# Designing an antibody Fv against a HigA family antitoxin

The target is a HigA family addiction module antitoxin from Bacteroidota: MKQLKLNLWIIIKEETMAKRDVFPDHPGIILKEEFLDQLNIKPGTLAAAIGVSRDRISEIVKGKREITPDTALRLAAFFDMSPDFWMNLQNHYDLVMAERKFSVKVVRAIKLRSRSIIRPQVEQRA

The starting Fv, with the heavy and light chains each numbered sequentially: VH: QVQLQESGAELMKPGASVKLSCKTSGYNILYAFMEWLKQRPGHGLEWVGEIQLLLRSIKYNEKFKGRATFTADTSSNMAYMQLSSLTTEDSAIYYCARRVPALKYLFGYWGQGTSVTVSS VL: DIVMTQSPSSLSVSAGEKVTLSCKSSQSLFKSFYNINLLAWYQQKPGQAPKLLIYGASTRASGVPDRFTGSGSGTDFTLTISSVQAEDLAVYYCQNNLTEPPTFGAGTKLELK

This is the structural model for those sequences.
Amino acid sequence: MKQLKLNLWIIIKEETMAKRDVFPDHPGIILKEEFLDQLNIKPGTLAAAIGVSRDRISEIVKGKREITPDTALRLAAFFDMSPDFWMNLQNHYDLVMAERKFSVKVVRAIKLRSRSIIRPQVEQRA
Amino acid sequence: QVQLQESGAELMKPGASVKLSCKTSGYNILYAFMEWLKQRPGHGLEWVGEIQLLLRSIKYNEKFKGRATFTADTSSNMAYMQLSSLTTEDSAIYYCARRVPALKYLFGYWGQGTSVTVSS
Amino acid sequence: DIVMTQSPSSLSVSAGEKVTLSCKSSQSLFKSFYNINLLAWYQQKPGQAPKLLIYGASTRASGVPDRFTGSGSGTDFTLTISSVQAEDLAVYYCQNNLTEPPTFGAGTKLELK
Repeated sequence: MKQLKLNLWIIIKEETMAKRDVFPDHPGIILKEEFLDQLNIKPGTLAAAIGVSRDRISEIVKGKREITPDTALRLAAFFDMSPDFWMNLQNHYDLVMAERKFSVKVVRAIKLRSRSIIRPQVEQRA
Repeated sequence: QVQLQESGAELMKPGASVKLSCKTSGYNILYAFMEWLKQRPGHGLEWVGEIQLLLRSIKYNEKFKGRATFTADTSSNMAYMQLSSLTTEDSAIYYCARRVPALKYLFGYWGQGTSVTVSS
Repeated sequence: DIVMTQSPSSLSVSAGEKVTLSCKSSQSLFKSFYNINLLAWYQQKPGQAPKLLIYGASTRASGVPDRFTGSGSGTDFTLTISSVQAEDLAVYYCQNNLTEPPTFGAGTKLELK
């Protein structure tokens, strides 16, 4: 199942910060806006250059497909950058989207169990 | 759409420290390569350095290393530069800017600048 | 560090004139990986921040009028304004954006007679 986009348009205009300021964009939007558009490179041209299908890049820039480690390595080579940029970008997006769907009750329960299990007792050595 | 709003003018004594702020809007600072630049009358523009949060990368121009400190706060979309041990040579306009990452050190978006005056 | 040398330091011109600004770098700014020269031009009007004008030596940034033309390669670069307008009065900076640290020229001040 595809990730659900959050309807963050509920809170508009009166805020001092826009949604994009604190909410992550899909990594493919960053690829499109900050790289392809700035260099005047079409998605199909990029796909050919890095040896992947046109659909892979097209779906990424439309926000429909994640950047995998394989794609991150190819993008890093093409743009002369660390693959960590793409991997950290994807990881951050995935974590934020997962956190927004994650049950507060589950988190609370885990924290309570952790407090009952963890007993620090090793602070005697110098 | 992308905007960088810097803090107000600062009047400082030699030996003090100053902390300048840069609020970004229209873009999440986590993705940004945030740049700081200094402009003195008659000396043009000088790169102070860069912070990138995803990469945990901070780079300082050697001329400012040890005196400049960059920090950022993703919850408020703010970048900061602290400059210590101020002298009159630090009197300048300081800009924050955002790099266009695909084109190395290309500065596509600029704050309005913060004037710092250090008087003896 | 790469030294950027601009000339002239100032120009006084009439509206409608063609002007040519020179920028020279101490080392080549050609990046074979990108197949472009990593040289940028910025316009700074009085009391304002610099504004990106030209990148890649010859590509106009979004919204920049076509009277602004960047040219040159390697170590020698030129900004041409084909017909100067009153709103073009500014200081123009060239910048090495290839190396760390990125470095700027001292600027060329364009004034209207």

All structures and effects described here are a model's predictions, and none has been measured.

## Heavy Y31→E

What heavy Y31→E produces is weaker predicted binding. The tyrosine rests against the target's P24, I30 and L89 and hydrogen-bonds to the backbone of D25. Glutamate keeps most of this, but loses P24 and brings a negative charge close to D25. Repulsion is a likely cost, and the Fv shifts position. The starting design remains the parent sequence.

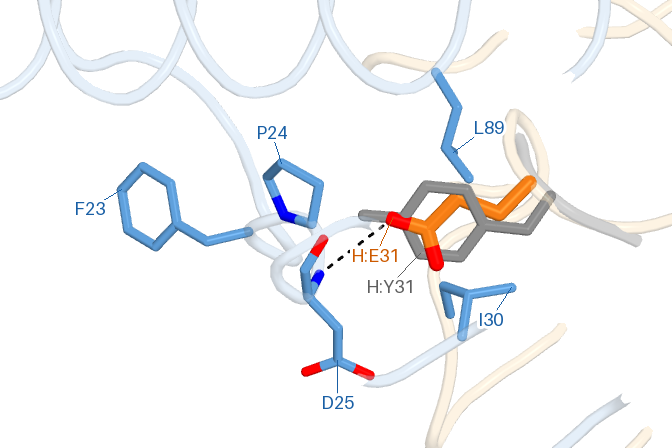
Heavy Y31→E near target P24, D25, I30 and L89, with the old side chain gray, the new one orange and the target's residues blue. Here and below, any dashes link polar atoms that lie close in one sampled model; a bond that most other predictions lack is treated as absent in the text.

## Light Y34→F

According to the prediction, the light Y34→F mutant binds better than the parent sequence. Removing the hydroxyl gives up a hydrogen bond to the backbone of target F79, but the ring now lies against F79 and D80. Close packing seems to be worth more here than the polar bond. This mutant becomes the parent sequence.

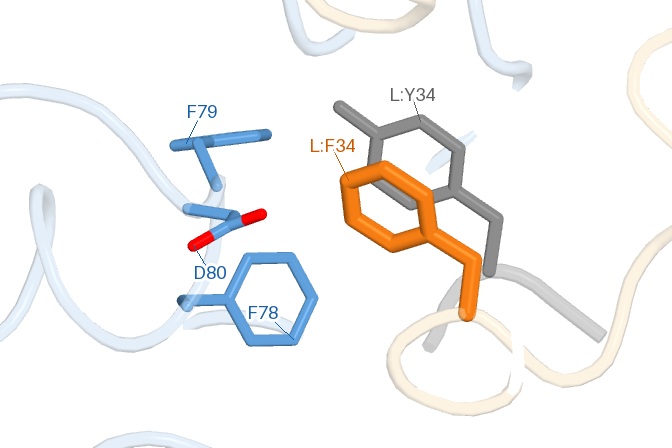
Light Y34→F beside target F78, F79 and D80.

## Heavy L30→Y, Y31→G and L103→Y

Following heavy L30→Y, Y31→G and L103→Y, the target is expected to be bound far worse. The new tyrosines keep the leucines' partners, target H92 and L39. Glycine, however, gives up the contacts with target P24, D25 and I30 and only grazes F85 and L89, while the Fv shifts. The missing ring is the likeliest culprit, though it is not tested alone. None of the substitutions is kept.

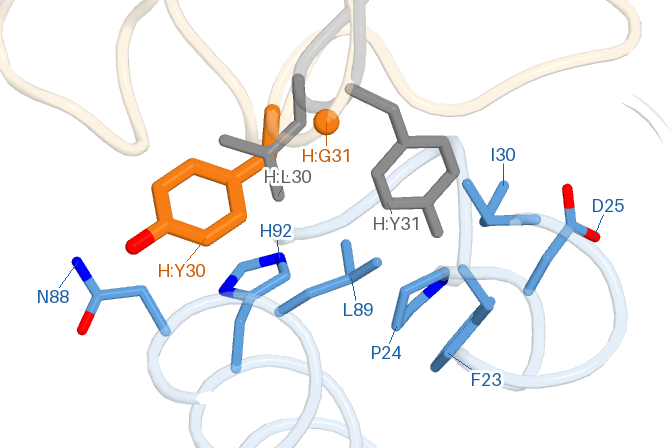
Heavy Y31→G and L30→Y near target P24, D25, I30, L89 and H92.

## Heavy Y31→F and L54→G, light F34→L

Together, heavy Y31→F, heavy L54→G and light F34→L weaken the modelled binding. In a shifted pose, heavy F31 leaves target P24, D25 and I30 and sits against N88, L89 and H92. Heavy G54 keeps a backbone hydrogen bond to target N88 but loses the leucine's packing against F85, N88 and L89. Light L34 has no lasting hold on the target. Any of these losses could matter, and the parent sequence stays.

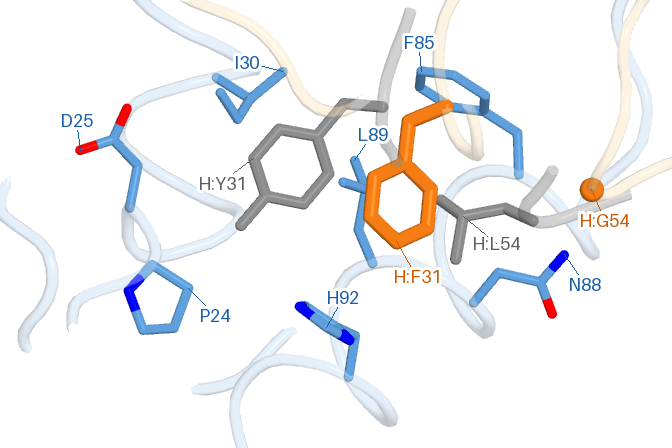
Heavy Y31→F and L54→G near target P24, I30, F85, N88, L89 and H92.

## Heavy Y27→W, A102→E and Y109→R

The mutant with heavy Y27→W, A102→E and Y109→R is predicted to bind far worse than the parent sequence. Beforehand, heavy Y27 brushes target R20 and D21, heavy A102 nestles against F35 and L39, and heavy Y109 hydrogen-bonds to Q38. Afterwards, the model cannot place the Fv reliably, so there are no new contacts to compare. A charge forced against hydrophobic F35 and L39 is one plausible cause. All three substitutions are dropped.

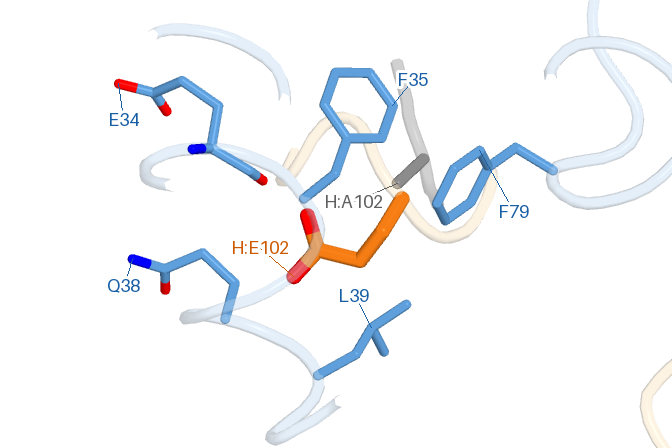
Heavy A102→E with target F35, Q38 and L39.

## Heavy L30→Y and Y31→W, light K31→Y

With heavy L30→Y, heavy Y31→W and light K31→Y, the target should be bound better, the model predicts. Heavy Y30 stays against target H92. As the pose shifts, heavy W31 keeps target I30 and L89 and trades P24 and D25 for E34. Light Y31 replaces a salt bridge to target D80 with a hydrogen bond. The broad tryptophan ring may cover its largely hydrophobic patch more fully, but the credit belongs to the set. All three enter the parent sequence.

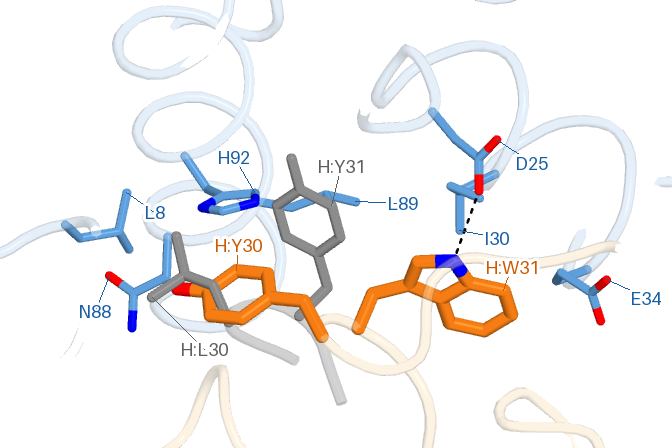
Heavy Y31→W and L30→Y near target I30, E34, L89 and H92.

## Heavy V100→I

Heavy V100→I leaves predicted binding essentially unaltered. Both side chains lean on target Q38, and the extra carbon finds no new partner. The parent sequence keeps valine.

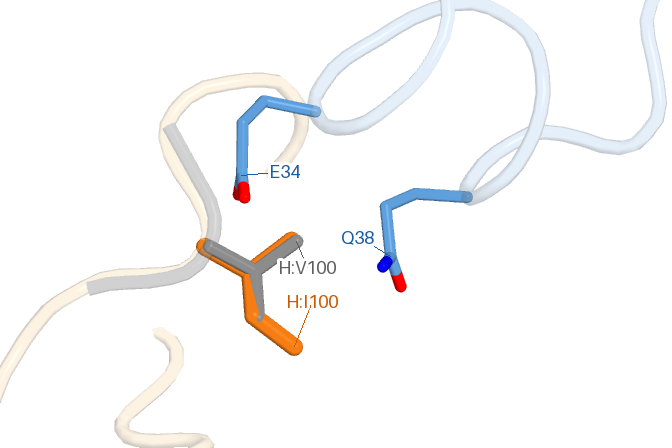
Heavy V100→I near target E34 and Q38.

## Heavy N28→H

By the model's estimate, the heavy N28→H mutant binds about as well as the parent sequence. Asparagine hydrogen-bonds to the backbone of target F23. Histidine keeps that bond, adds one to the V22 backbone and lies along V22, F23 and P24. The contacts do not explain why this brings no gain. Asparagine stays.

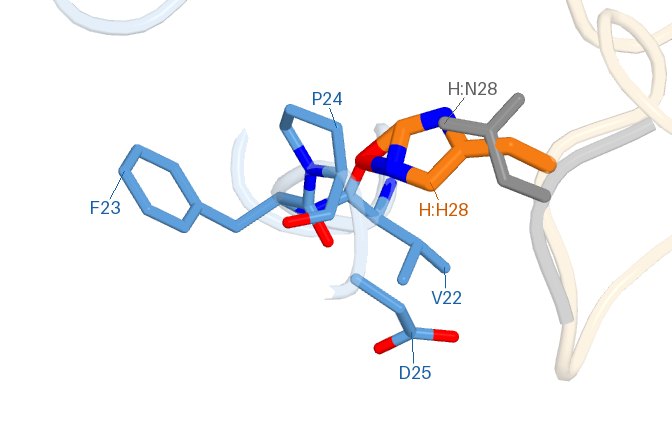
Heavy N28→H alongside target V22, F23 and P24.

## Heavy L54→Y

After heavy L54→Y, the target is expected to be bound worse than by the parent sequence. The backbone hydrogen bond to target N88 survives, but the ring meets H92 and gives up the leucine's packing against F85, N88 and L89. Glycine lost that same packing, which suggests that the site needs a side chain shaped to fill it. Leucine is retained.

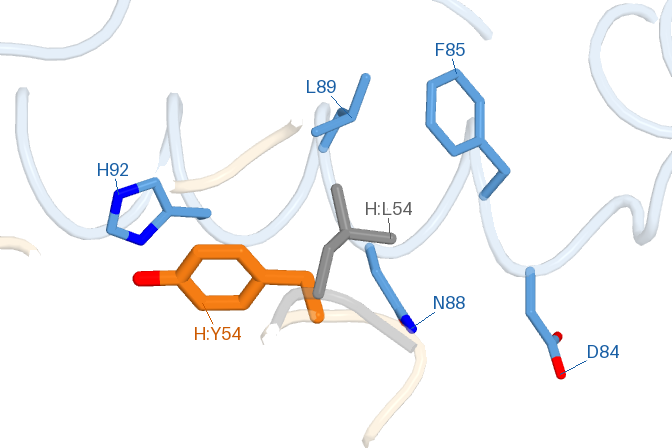
Heavy L54→Y near target F85, N88, L89 and H92.

## Heavy Y27→K

What heavy Y27→K yields is much the same computed binding. The tyrosine has no persistent target contact in this parent sequence, whereas lysine forms salt bridges with target E33 and E34. Such pairs must compete with water, which may cancel their benefit. The substitution is not carried forward.

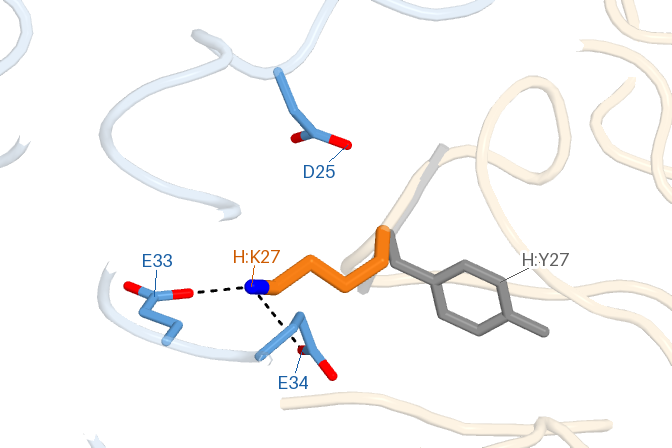
Heavy Y27→K near target E33 and E34.

## Heavy L54→I

According to the prediction, the heavy L54→I mutant binds about the same as the parent sequence. Isoleucine reproduces the packing against target F85, N88 and L89, along with the backbone bond to N88. Unlike glycine or tyrosine, either branched aliphatic residue appears to fit. The parent sequence keeps leucine.

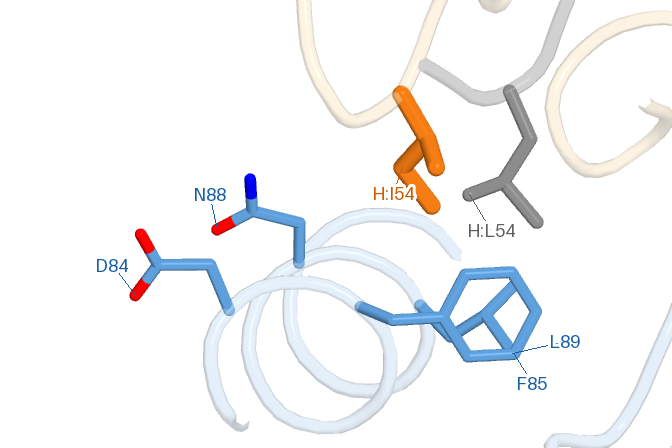
Heavy L54→I beside target F85, N88 and L89.

## Heavy Y27→L and R56→Y, light F34→P

Following heavy Y27→L, heavy R56→Y and light F34→P, the target is predicted to be bound worse. Heavy position 27 stays clear of the target, and heavy Y56 reaches target L8 where arginine had no regular partner. Light P34 loses the contact with target F79, and the pose shifts. As with leucine earlier, losing the ring at light position 34 may hurt, although neither replacement is tested alone. The set is discarded.

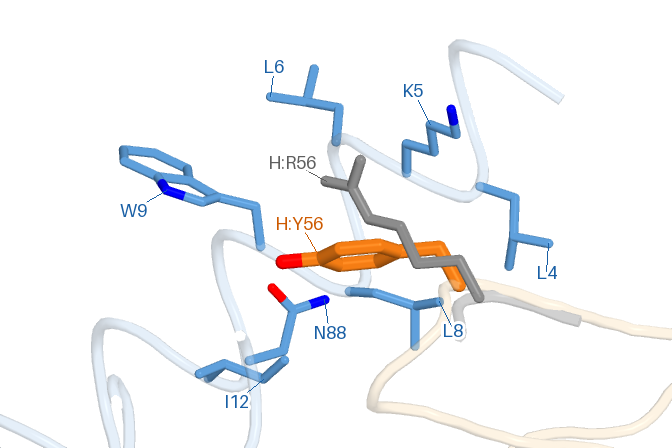
Heavy R56→Y near target L6, L8 and W9.

## Heavy P101→Y

Heavy P101→Y produces no clear change in modelled binding. Proline touches target E34 and F35. Tyrosine keeps F35, reaches F85 and hydrogen-bonds to E34 through its own backbone. Meanwhile, heavy F33 loses target M81 and F85, and heavy L55 loses F85, so the ring may simply take over from its neighbours. Proline stays.

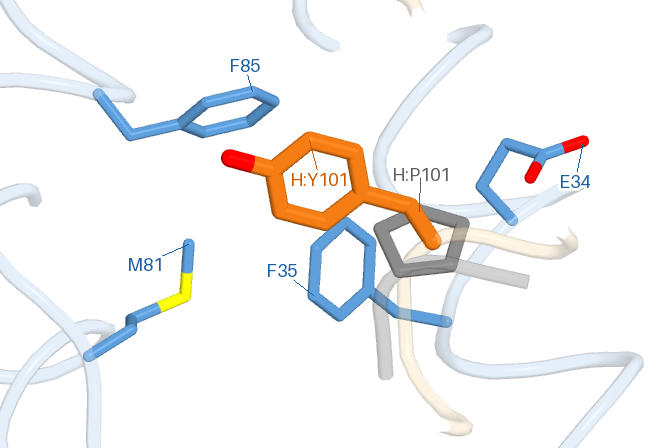
Heavy P101→Y among target E34, F35, M81 and F85.

## Heavy A102→F

The heavy A102→F mutant is predicted to bind better than the parent sequence. Alanine touches target F35 and L39, and phenylalanine spans both plus Q38. The Fv shifts, so that heavy V100 and L103 release target Q38 and L39, while heavy G26 and N77 engage D21. A large nonpolar ring probably suits this hydrophobic surface, in keeping with the suspicion about glutamate here. This mutant becomes the parent sequence.

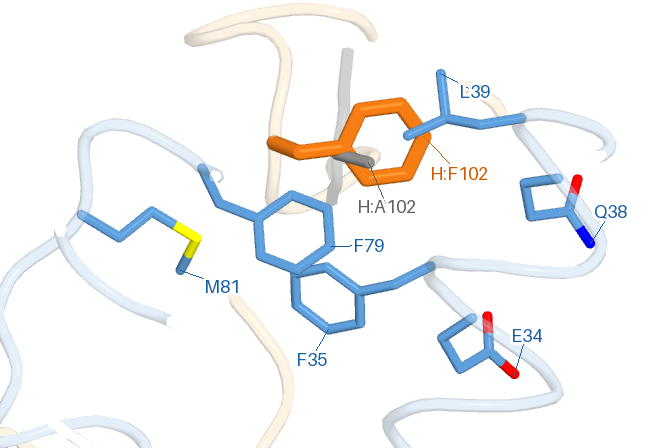
Heavy A102→F against target F35, Q38 and L39.

## Heavy V100→I alongside F102

With heavy V100→I in the new parent sequence, the target is expected to be bound about as well as before. Neither side chain now makes lasting contact with the target, which probably explains the indifference. Valine stays.

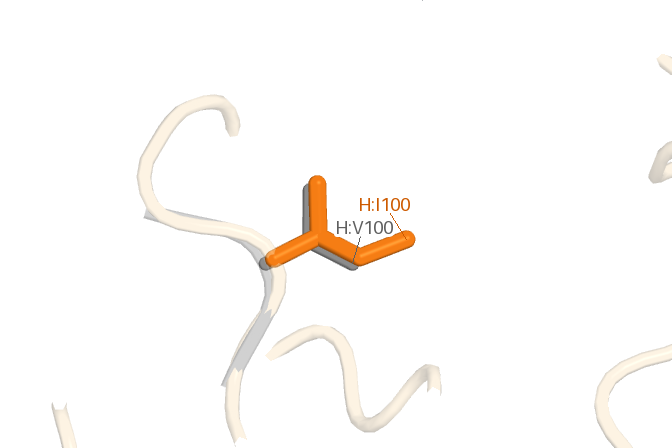
Heavy V100→I, with no target residue close enough to be drawn.

## The resulting design

The best design carries heavy L30→Y, Y31→W and A102→F with light K31→Y and Y34→F. It is predicted to bind far better than the starting Fv, and the model is confident in its interface.

Its sequence is: VH: QVQLQESGAELMKPGASVKLSCKTSGYNIYWAFMEWLKQRPGHGLEWVGEIQLLLRSIKYNEKFKGRATFTADTSSNMAYMQLSSLTTEDSAIYYCARRVPFLKYLFGYWGQGTSVTVSS VL: DIVMTQSPSSLSVSAGEKVTLSCKSSQSLFYSFFNINLLAWYQQKPGQAPKLLIYGASTRASGVPDRFTGSGSGTDFTLTISSVQAEDLAVYYCQNNLTEPPTFGAGTKLELK

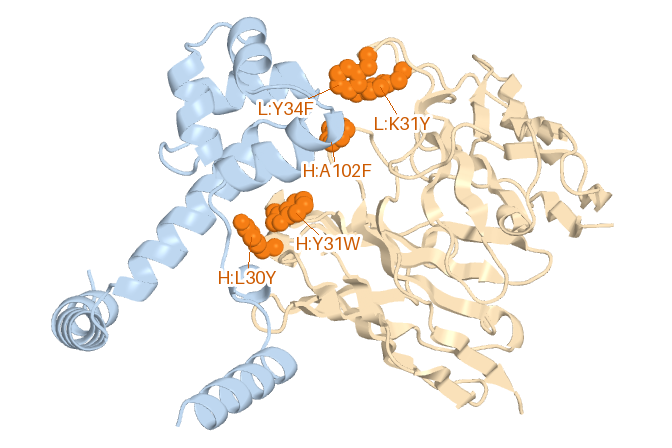
The whole final complex, with the target pale blue, the binder pale orange and the side chains that differ from the start as orange spheres.

## What this target wants from a binder

The predictions favor nonpolar side chains that match the target's hydrophobic patches. The clearest single gains come from phenylalanine at heavy 102, against target F35, Q38 and L39, and at light 34, against target F79. Heavy 54 prefers leucine or isoleucine against target F85, N88 and L89, with heavy F33 and L55 also covering F85. Heavy 31 appears to want a large ring over target I30 and L89. Tryptophan there is favored as part of a set with heavy Y30, against target H92, and light Y31, bonded to target D80.

Polar contacts complete the modelled interface: heavy R98 pairs with target E34, and heavy G26, N28 and N77 hydrogen-bond to target D21. Extra polar contacts from heavy 27 or 28 bring no predicted gain, nor do the larger residues tried at heavy 100 and 101.

The predictions argue against glutamate at heavy 31, beside target D25, and tyrosine at heavy 54. With less certainty, since these come from combined substitutions, they also disfavor glycine at heavy 31 or 54, glutamate at heavy 102 and losing the ring at light 34.